Mutating a helical minibinder against a bacterial (2Fe-2S) ferredoxin

The starting design was a 91-residue minibinder that lay with its first two helices against a bacterial (2Fe-2S) ferredoxin, a small electron carrier.

Target sequence: MKILVTDFDNVVHEVPAEADWPIMEAIRGAGLPIKAECGGCCLCATCHVYVDESWAGRVQAMEDEEEMMLGEAPEVRPGSRLSCQIRMTPELDGLMLSLAPVY

Starting binder sequence: GLSEKEIRRLVMKAFRLFERLHKKFMAMIRHLEREAATGSGRQAREDRAFIRHLRGIHPRLLGRSIRRLRKKSPKAARMFIELVEENGLNN

The two are predicted to dock like this:
């Protein structure tokens, strides 16, 4: 399974992702610049990404903890998510997202 | 506006969420403090920097919770602040 990650230079990377793995870990494992300071505990916003509009309805719903912590990220948009809070599933094979600003 | 029952529901939902986040922050800080005590100099410095970062986030979360509640009801925001103070969660 894989995801498509657009980096800050608008280059699209095909990133391998295993089932049940947080999307953040897939991005970090591919060597892309994702800070992820809290290691996925939802205590920071440094795993901020933009989920492509065509995929918004297919990713897991944002829970209250994520929504609260997302307020720590700059440039929040409708597609903003904390990538540590999205788990890879077969239904997300081909998921399109881009890296987003962090502090 | 909102009825008294609705206000209490909003306040308790916000309080439980904030309390849960506060506990996670304190657990992570305690973990990092233990790691810093047993780690290398570089690792210990990085852990202490992250602890300072986490402690900076806490007041911002409190402020955001208050503002979200105030937008719906100034009374809800006041009740939330009182609960946070009574339970020692504003540090």

On binder helix 1, L17 rested against target D64, E65 and M68, while L21, F25 and M28 together covered target L43, E65, M68 and M69. Binder R20 and K24 formed salt bridges with target E65. On helix 2, F50 lay against target E37 and C38, I57 and R60 met target E72, and L61, R64 and R68 gathered around target M68. All structures and effects described here were computed, and none was confirmed by experiment.

Each variant was made from the best design then available, called the parent, and compared with it.

1. For K24R, the predicted effect on binding was unfavorable. The lysine had hydrogen-bonded to the backbone of target C41, leaned on target L43 and paired with target E65. The variant could not be placed reliably. Since arginine keeps the charge, the site probably also depends on lysine's slimmer shape.

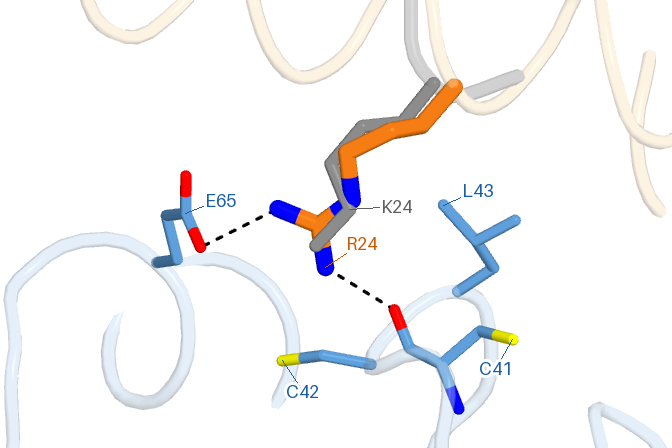
K24R is shown with the old side chain in gray, the new one in orange, and target C41, C42, L43 and E65 in blue. Dashes in these pictures mark polar contacts in a single prediction; only those that persist from model to model count as bonds in the text.

2. The R64E/R68Q variant's predicted affinity sank below the parent's. Binder R64 had lain against target M68 and G71, hydrogen-bonded to their backbones and formed a salt bridge with target E72, while binder R68 covered target M68. No dependable bound arrangement emerged. Glutamate may have been repelled by target E72, although the two mutations were not separated.

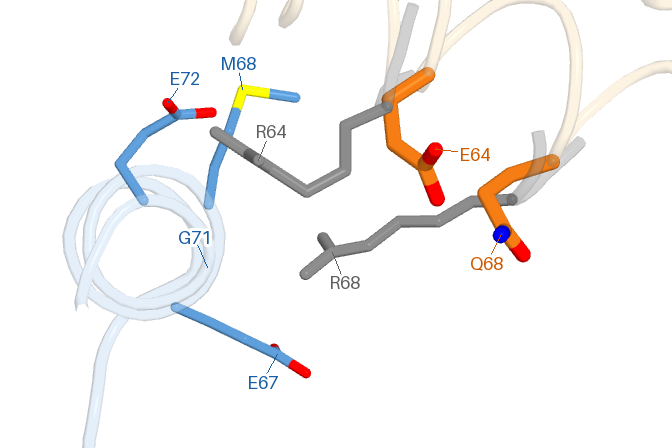
R64E/R68Q is shown beside target E67, M68, G71 and E72.

3. When H53K was introduced, modelled binding improved. The histidine on helix 2 had only grazed target E37, whereas the lysine lay against it and formed a salt bridge. That pairing apparently outweighed the nearby positive charge of target K35, and the variant became the parent.

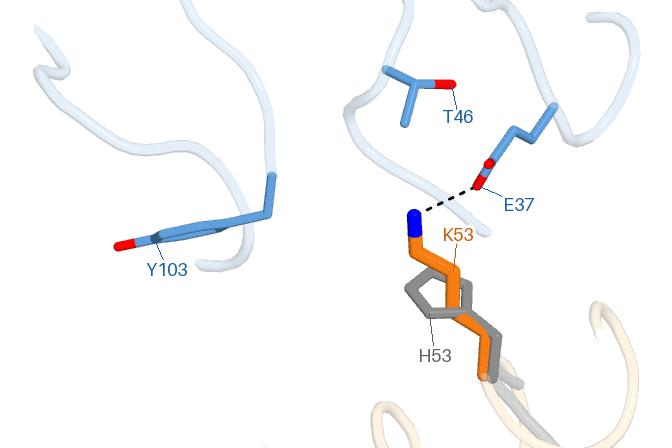
H53K is shown with target E37, T46 and Y103.

4. Relative to the new parent, R64L was predicted to disfavor complex formation strongly. Leucine can supply neither the hydrogen bonds to the backbone of target M68 and G71 nor the charge that paired with target E72. The binder found no settled position, suggesting that nonpolar contact alone was insufficient here.

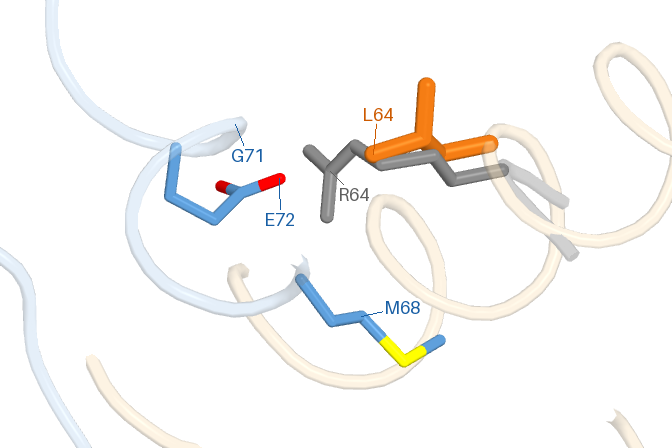
R64L is shown with target M68, G71 and E72.

5. For L54M/R64V, the computed verdict on binding was strongly unfavorable. Binder L54 had made only marginal contact with target L43, and the variant's placement was too uncertain to define new contacts. Given the preceding result, removal of the arginine could account for the loss, leaving the effect of L54M unknown.

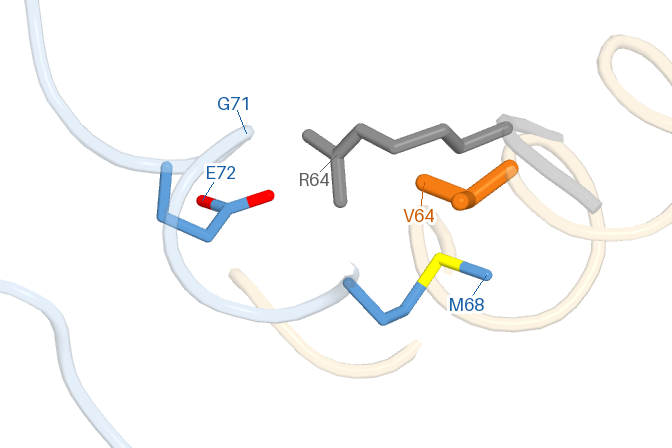
R64V is shown with the variant laid onto the earlier design's pose, near target M68, G71 and E72.

6. The L10A/F50M/P59E variant's predicted affinity rose far above the parent's. Binder M50 lay against target E37 and C38, as the phenylalanine had, and binder positions 10 and 59 made no lasting target contact before or after. Elsewhere, binder I57 gained contact with target C44, and binder K24 lost its hydrogen bond to target C41. A flexible methionine may have let helix 2 settle against the target loop, but the contacts do not explain so large a gain. All three mutations were carried forward.

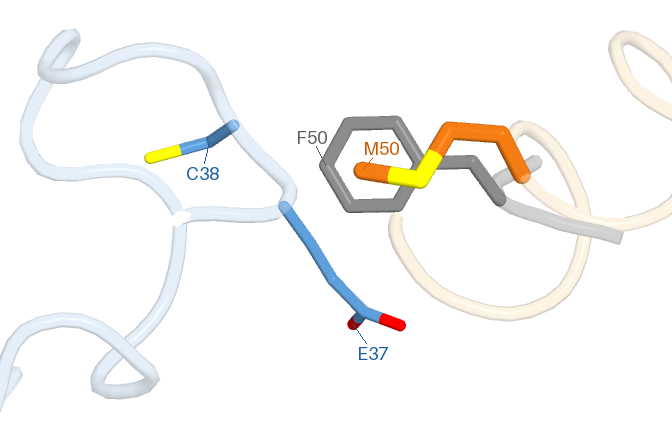
F50M is shown beside target E37 and C38.

7. When L17Y/R68N was introduced, predicted binding declined sharply. Binder L17 had fitted against target D64, E65 and M68, and binder R68 by now paired with target E67 as well as covering target M68. The variant yielded no trustworthy complex. Either the bulkier ring or the lost charge could have contributed.

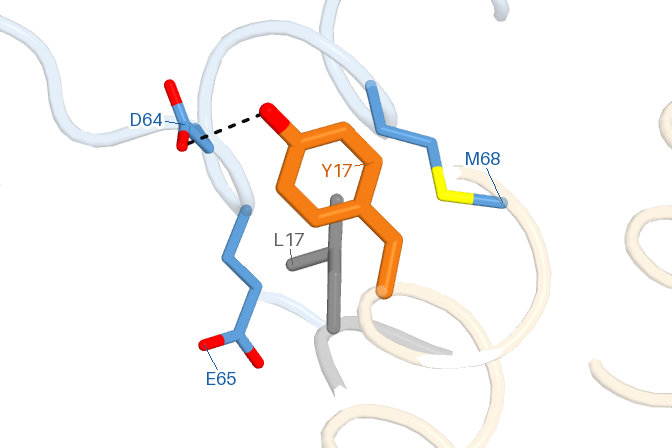
L17Y is shown with target D64, E65 and M68.

8. Relative to the parent, R20H/K53T was predicted to make complex formation much less favorable. Histidine scarcely reached target E65, and threonine lost hold of target E37, so both original salt bridges disappeared. A new bridge from binder K13 to target D64 and the restored hydrogen bond from binder K24 to target C41 did not compensate. Long, positive side chains probably suit these acidic partners better.

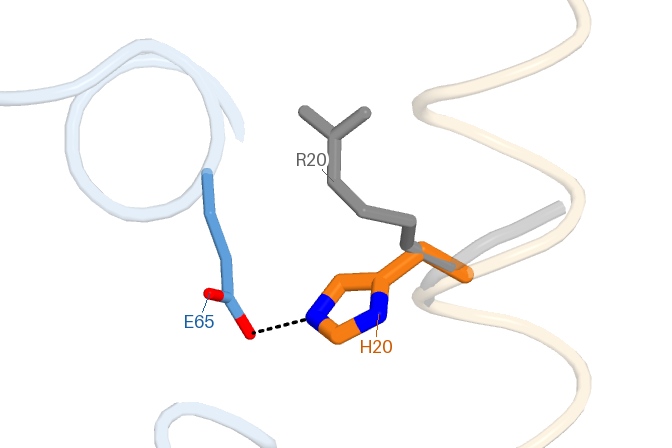
R20H is shown beside target E65.

9. For K53Y/R64N/R68L, the modelled effect on binding was very unfavorable. Binder Y53 rested on target C44 instead of pairing with target E37, binder N64 only brushed target E72, and binder L68 made no consistent contact. Binder R60 also lost its packing against target E72. Removing so much positive charge opposite an acidic surface was the likely cause.

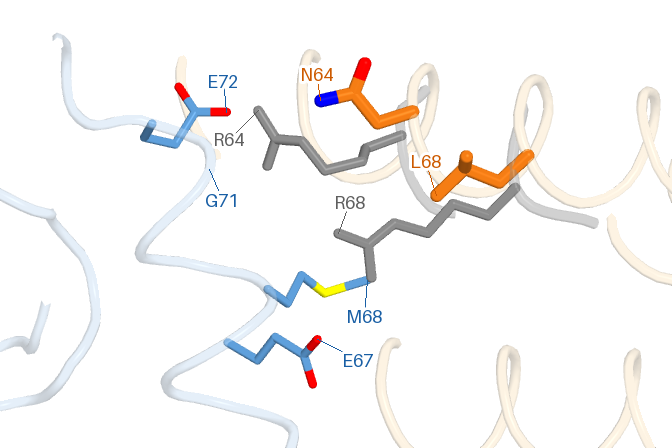
R64N/R68L is shown with target E67, M68, G71 and E72.

10. The L21W/L61R variant's expected affinity fell far below the parent's. Binder L21 had touched target E65, whereas tryptophan lay on target L43 and M69 and hydrogen-bonded to the backbone of the former. Binder position 61 exchanged target M68 and M69 for a salt bridge with target E72. The whole binder shifted, gaining some contacts but pulling its L17 off target D64 and E65 and its F25 off target L43. The new interactions apparently could not replace the original fit.

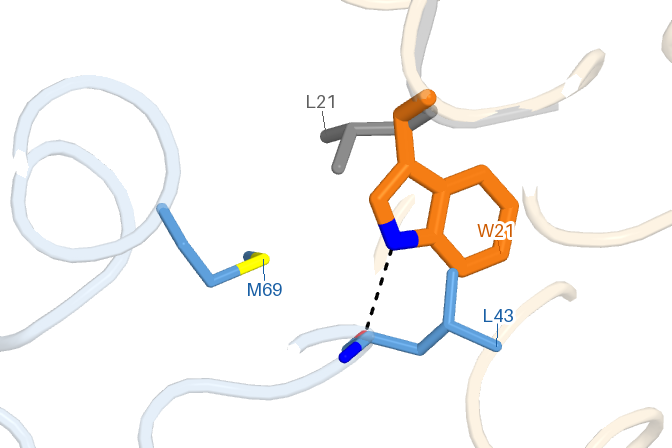
L21W is shown with the old binder laid onto the new pose, beside target L43 and M69.

11. When E59K/G63L/N87H was introduced, predicted binding held about steady. Positions 59 and 63 on helix 2 and position 87 on helix 3 had no persistent target contact with either set of side chains, which probably explains why even a charge reversal was tolerated. The parent was retained.

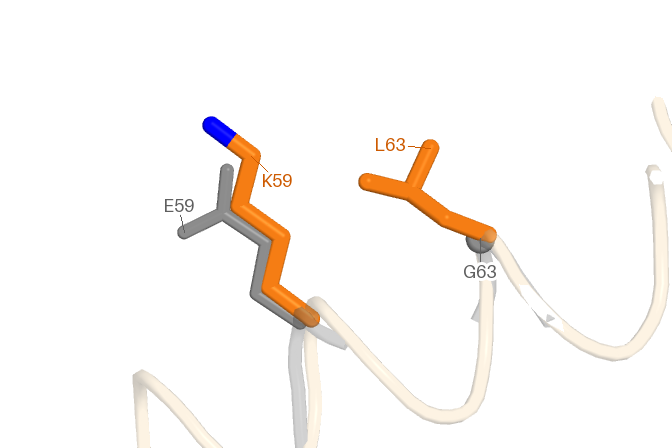
E59K/G63L is shown, with no target residue close enough to be drawn.

12. Relative to the parent, L17R/R64L was computed to disfavor complex formation heavily. The leucine facing target D64, E65 and M68 and the arginine bonded to target M68, G71 and E72 were both gone, and no reliable placement remained. R64L had been very damaging alone, so this showed only that an arginine at binder position 17 did not rescue it.

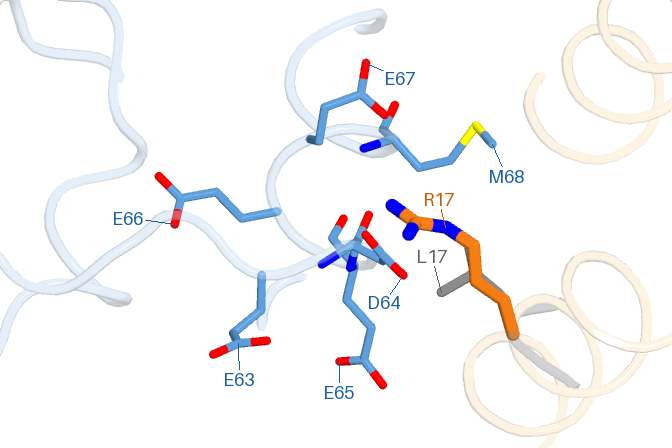
L17R is shown with the variant laid onto the earlier design's pose, beside target E63 through M68.

13. For L17Y alone, the predicted verdict on binding was strongly unfavorable. Tyrosine kept contact with target D64 and E65 but lost target M68, while binder K13 gained a salt bridge with target D64. The ring probably fitted against the target helix less well than leucine, and this mutation could have been enough to explain variant 7.

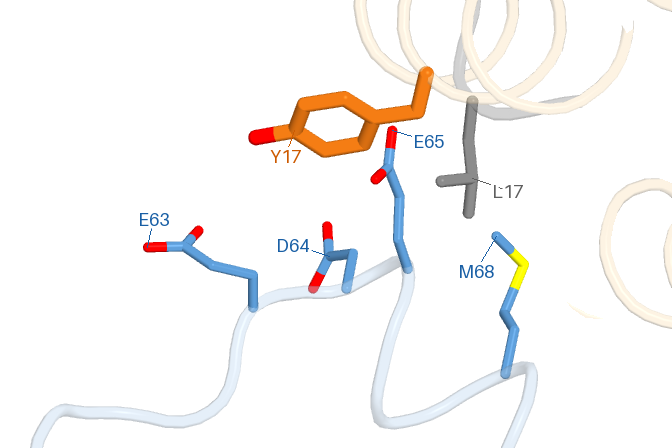
L17Y is shown with target E63, D64, E65 and M68.

14. The L17M/L54K/L61F variant's modelled affinity dropped far below the parent's. Binder M17 and F61 kept the leucines' partners, and binder K54 formed a salt bridge with target E37. Binder K13, K24 and R64 also gained contacts. However, binder L21 left target E65, and binder F25 left target L43 and M69. Disturbed nonpolar packing may have outweighed the additions, though no single mutation can be blamed.

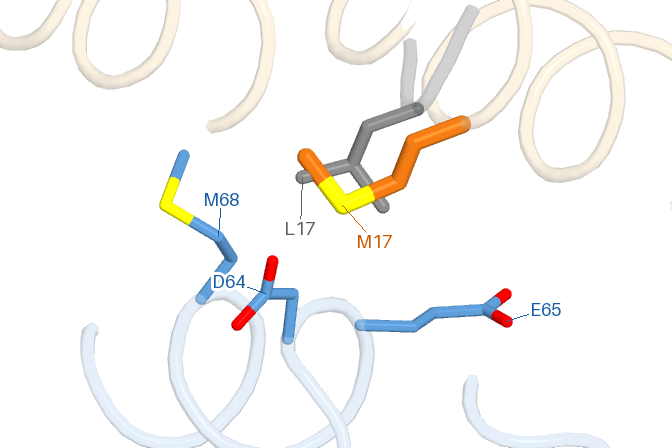
L17M is shown with target D64, E65 and M68.

15. When R20K/R60P was introduced, computed binding declined steeply. Binder R20 had paired with target E65 and binder R60 with target E72, and the variant had no well-defined bound position. Proline both removes a charge and tends to break helices, making it the likelier cause, but R20K was not tested alone.

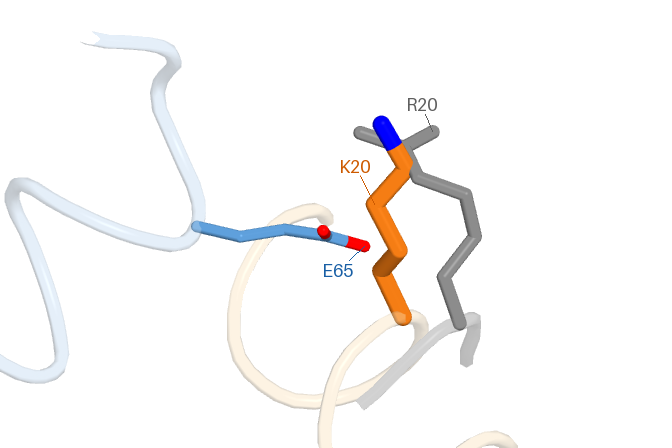
R20K is shown beside target E65.

16. Relative to the parent, G56A/L61V was predicted to favor complex formation. Valine kept the leucine's contacts with target M68 and M69, binder position 56 stayed out of the interface, and binder R20 gained a salt bridge with target D64. Alanine may have steadied helix 2, or the smaller valine may have allowed a closer fit. Both mutations passed into the new parent.

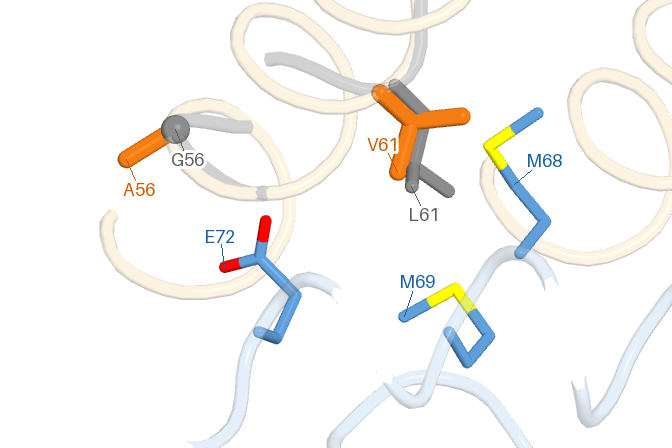
G56A/L61V is shown with target M68, M69 and E72.

17. For R64F, the predicted effect on binding was highly unfavorable. Phenylalanine merely skimmed target E72 and made none of arginine's hydrogen bonds to the target backbone. The salt bridges from binder R20 to target D64 and from binder R68 to target E67 also vanished, as did the packing of binder R60 against target E72. The arginine thus seemed to hold other parts of the interface in register.

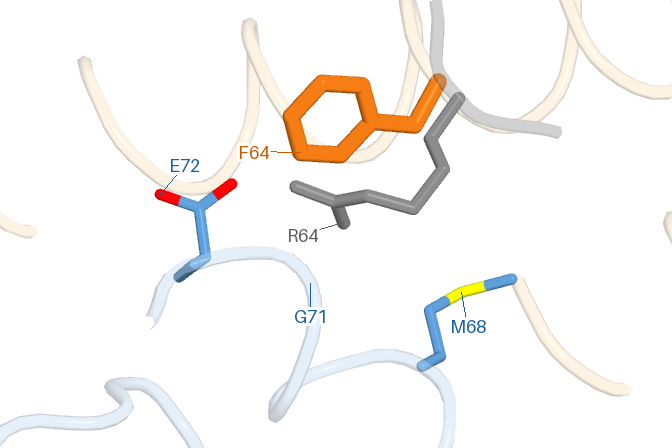
R64F is shown with target M68, G71 and E72.

18. The R52K/S65I variant's predicted affinity stayed roughly level with the parent's. Binder position 52 made no regular target contact in either form. Isoleucine rested on target M68, which serine had hardly reached, but the addition brought no evident benefit, perhaps because that methionine was already well covered. Neither mutation was kept.

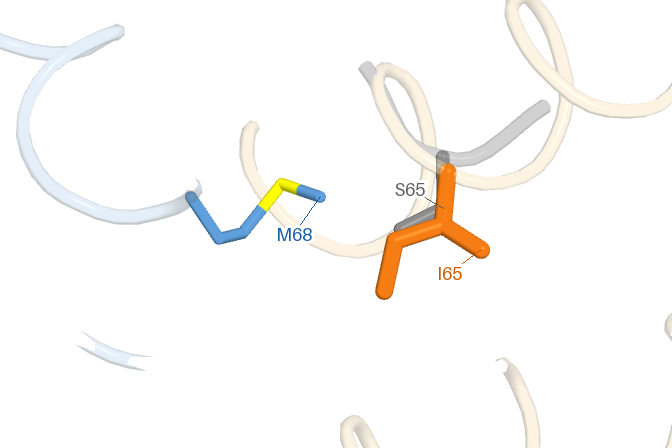
S65I is shown beside target M68.

19. When E19K was introduced, modelled binding was essentially unchanged. Neither side chain at this helix 1 position engaged the target steadily. Binder R20 lost its salt bridge with target D64, which suggests that this bridge contributed little. The parent was retained.

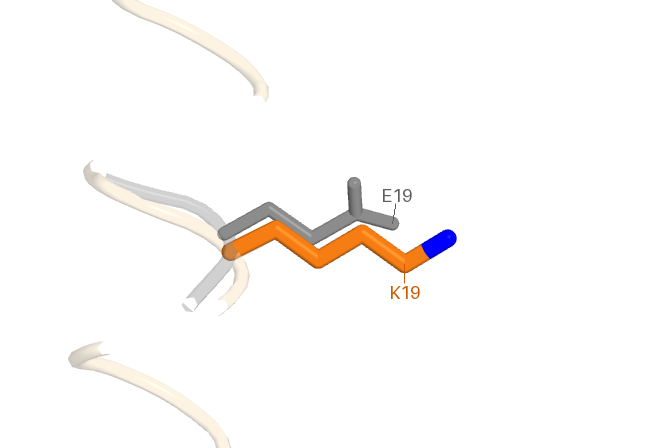
E19K is shown, with no target residue near enough to be drawn.

The best design overall was variant 16, which carried L10A/F50M/H53K/G56A/P59E/L61V. Its interface was modelled with confidence, and its predicted binding was far better than that of the starting design.

Final binder sequence: GLSEKEIRRAVMKAFRLFERLHKKFMAMIRHLEREAATGSGRQAREDRAMIRKLRAIHERVLGRSIRRLRKKSPKAARMFIELVEENGLNN

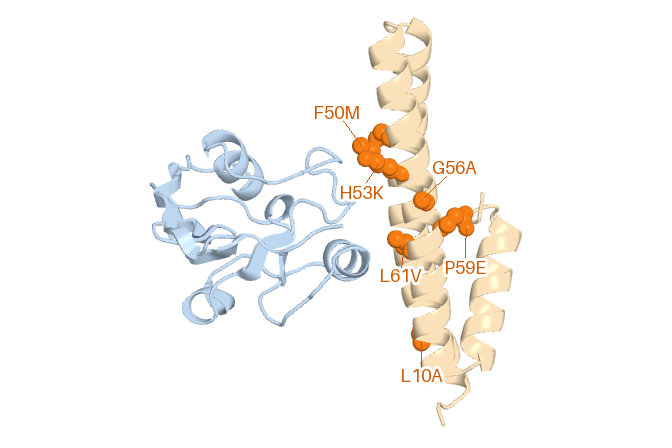
The final complex is shown with the target in pale blue, the binder in pale orange, and side chains that differ from the start as orange spheres.

Against this target, the predictions favor a nonpolar center bordered by long, positive side chains. In the center, binder L17, L21, F25, M28 and V61 covered the surface around target L43, M68 and M69, with binder I57 against target C44 and E72. Leucine was preferred to tyrosine at binder position 17, and a compact aliphatic residue suited position 61. Binder M50, beside target E37, belonged to the largest gain, although its share was never isolated.

At the border, the clearest preference was for arginine at binder position 64, which engaged both target E72 and the backbone of target M68 and G71. Every variant that replaced it fared worse. Lysine was favored at binder position 24, between target C41 and E65, and at binder position 53, opposite target E37. Binder R20, R60 and R68 paired with target E65, E72 and E67, respectively, but were only tested in combinations.

The predictions argue against removing these charges, putting proline in helix 2, or crowding binder positions 17, 21 and 61 with larger side chains, even when new contacts appear. They leave more freedom away from the interface, at binder positions such as 19, 52, 63 and 87.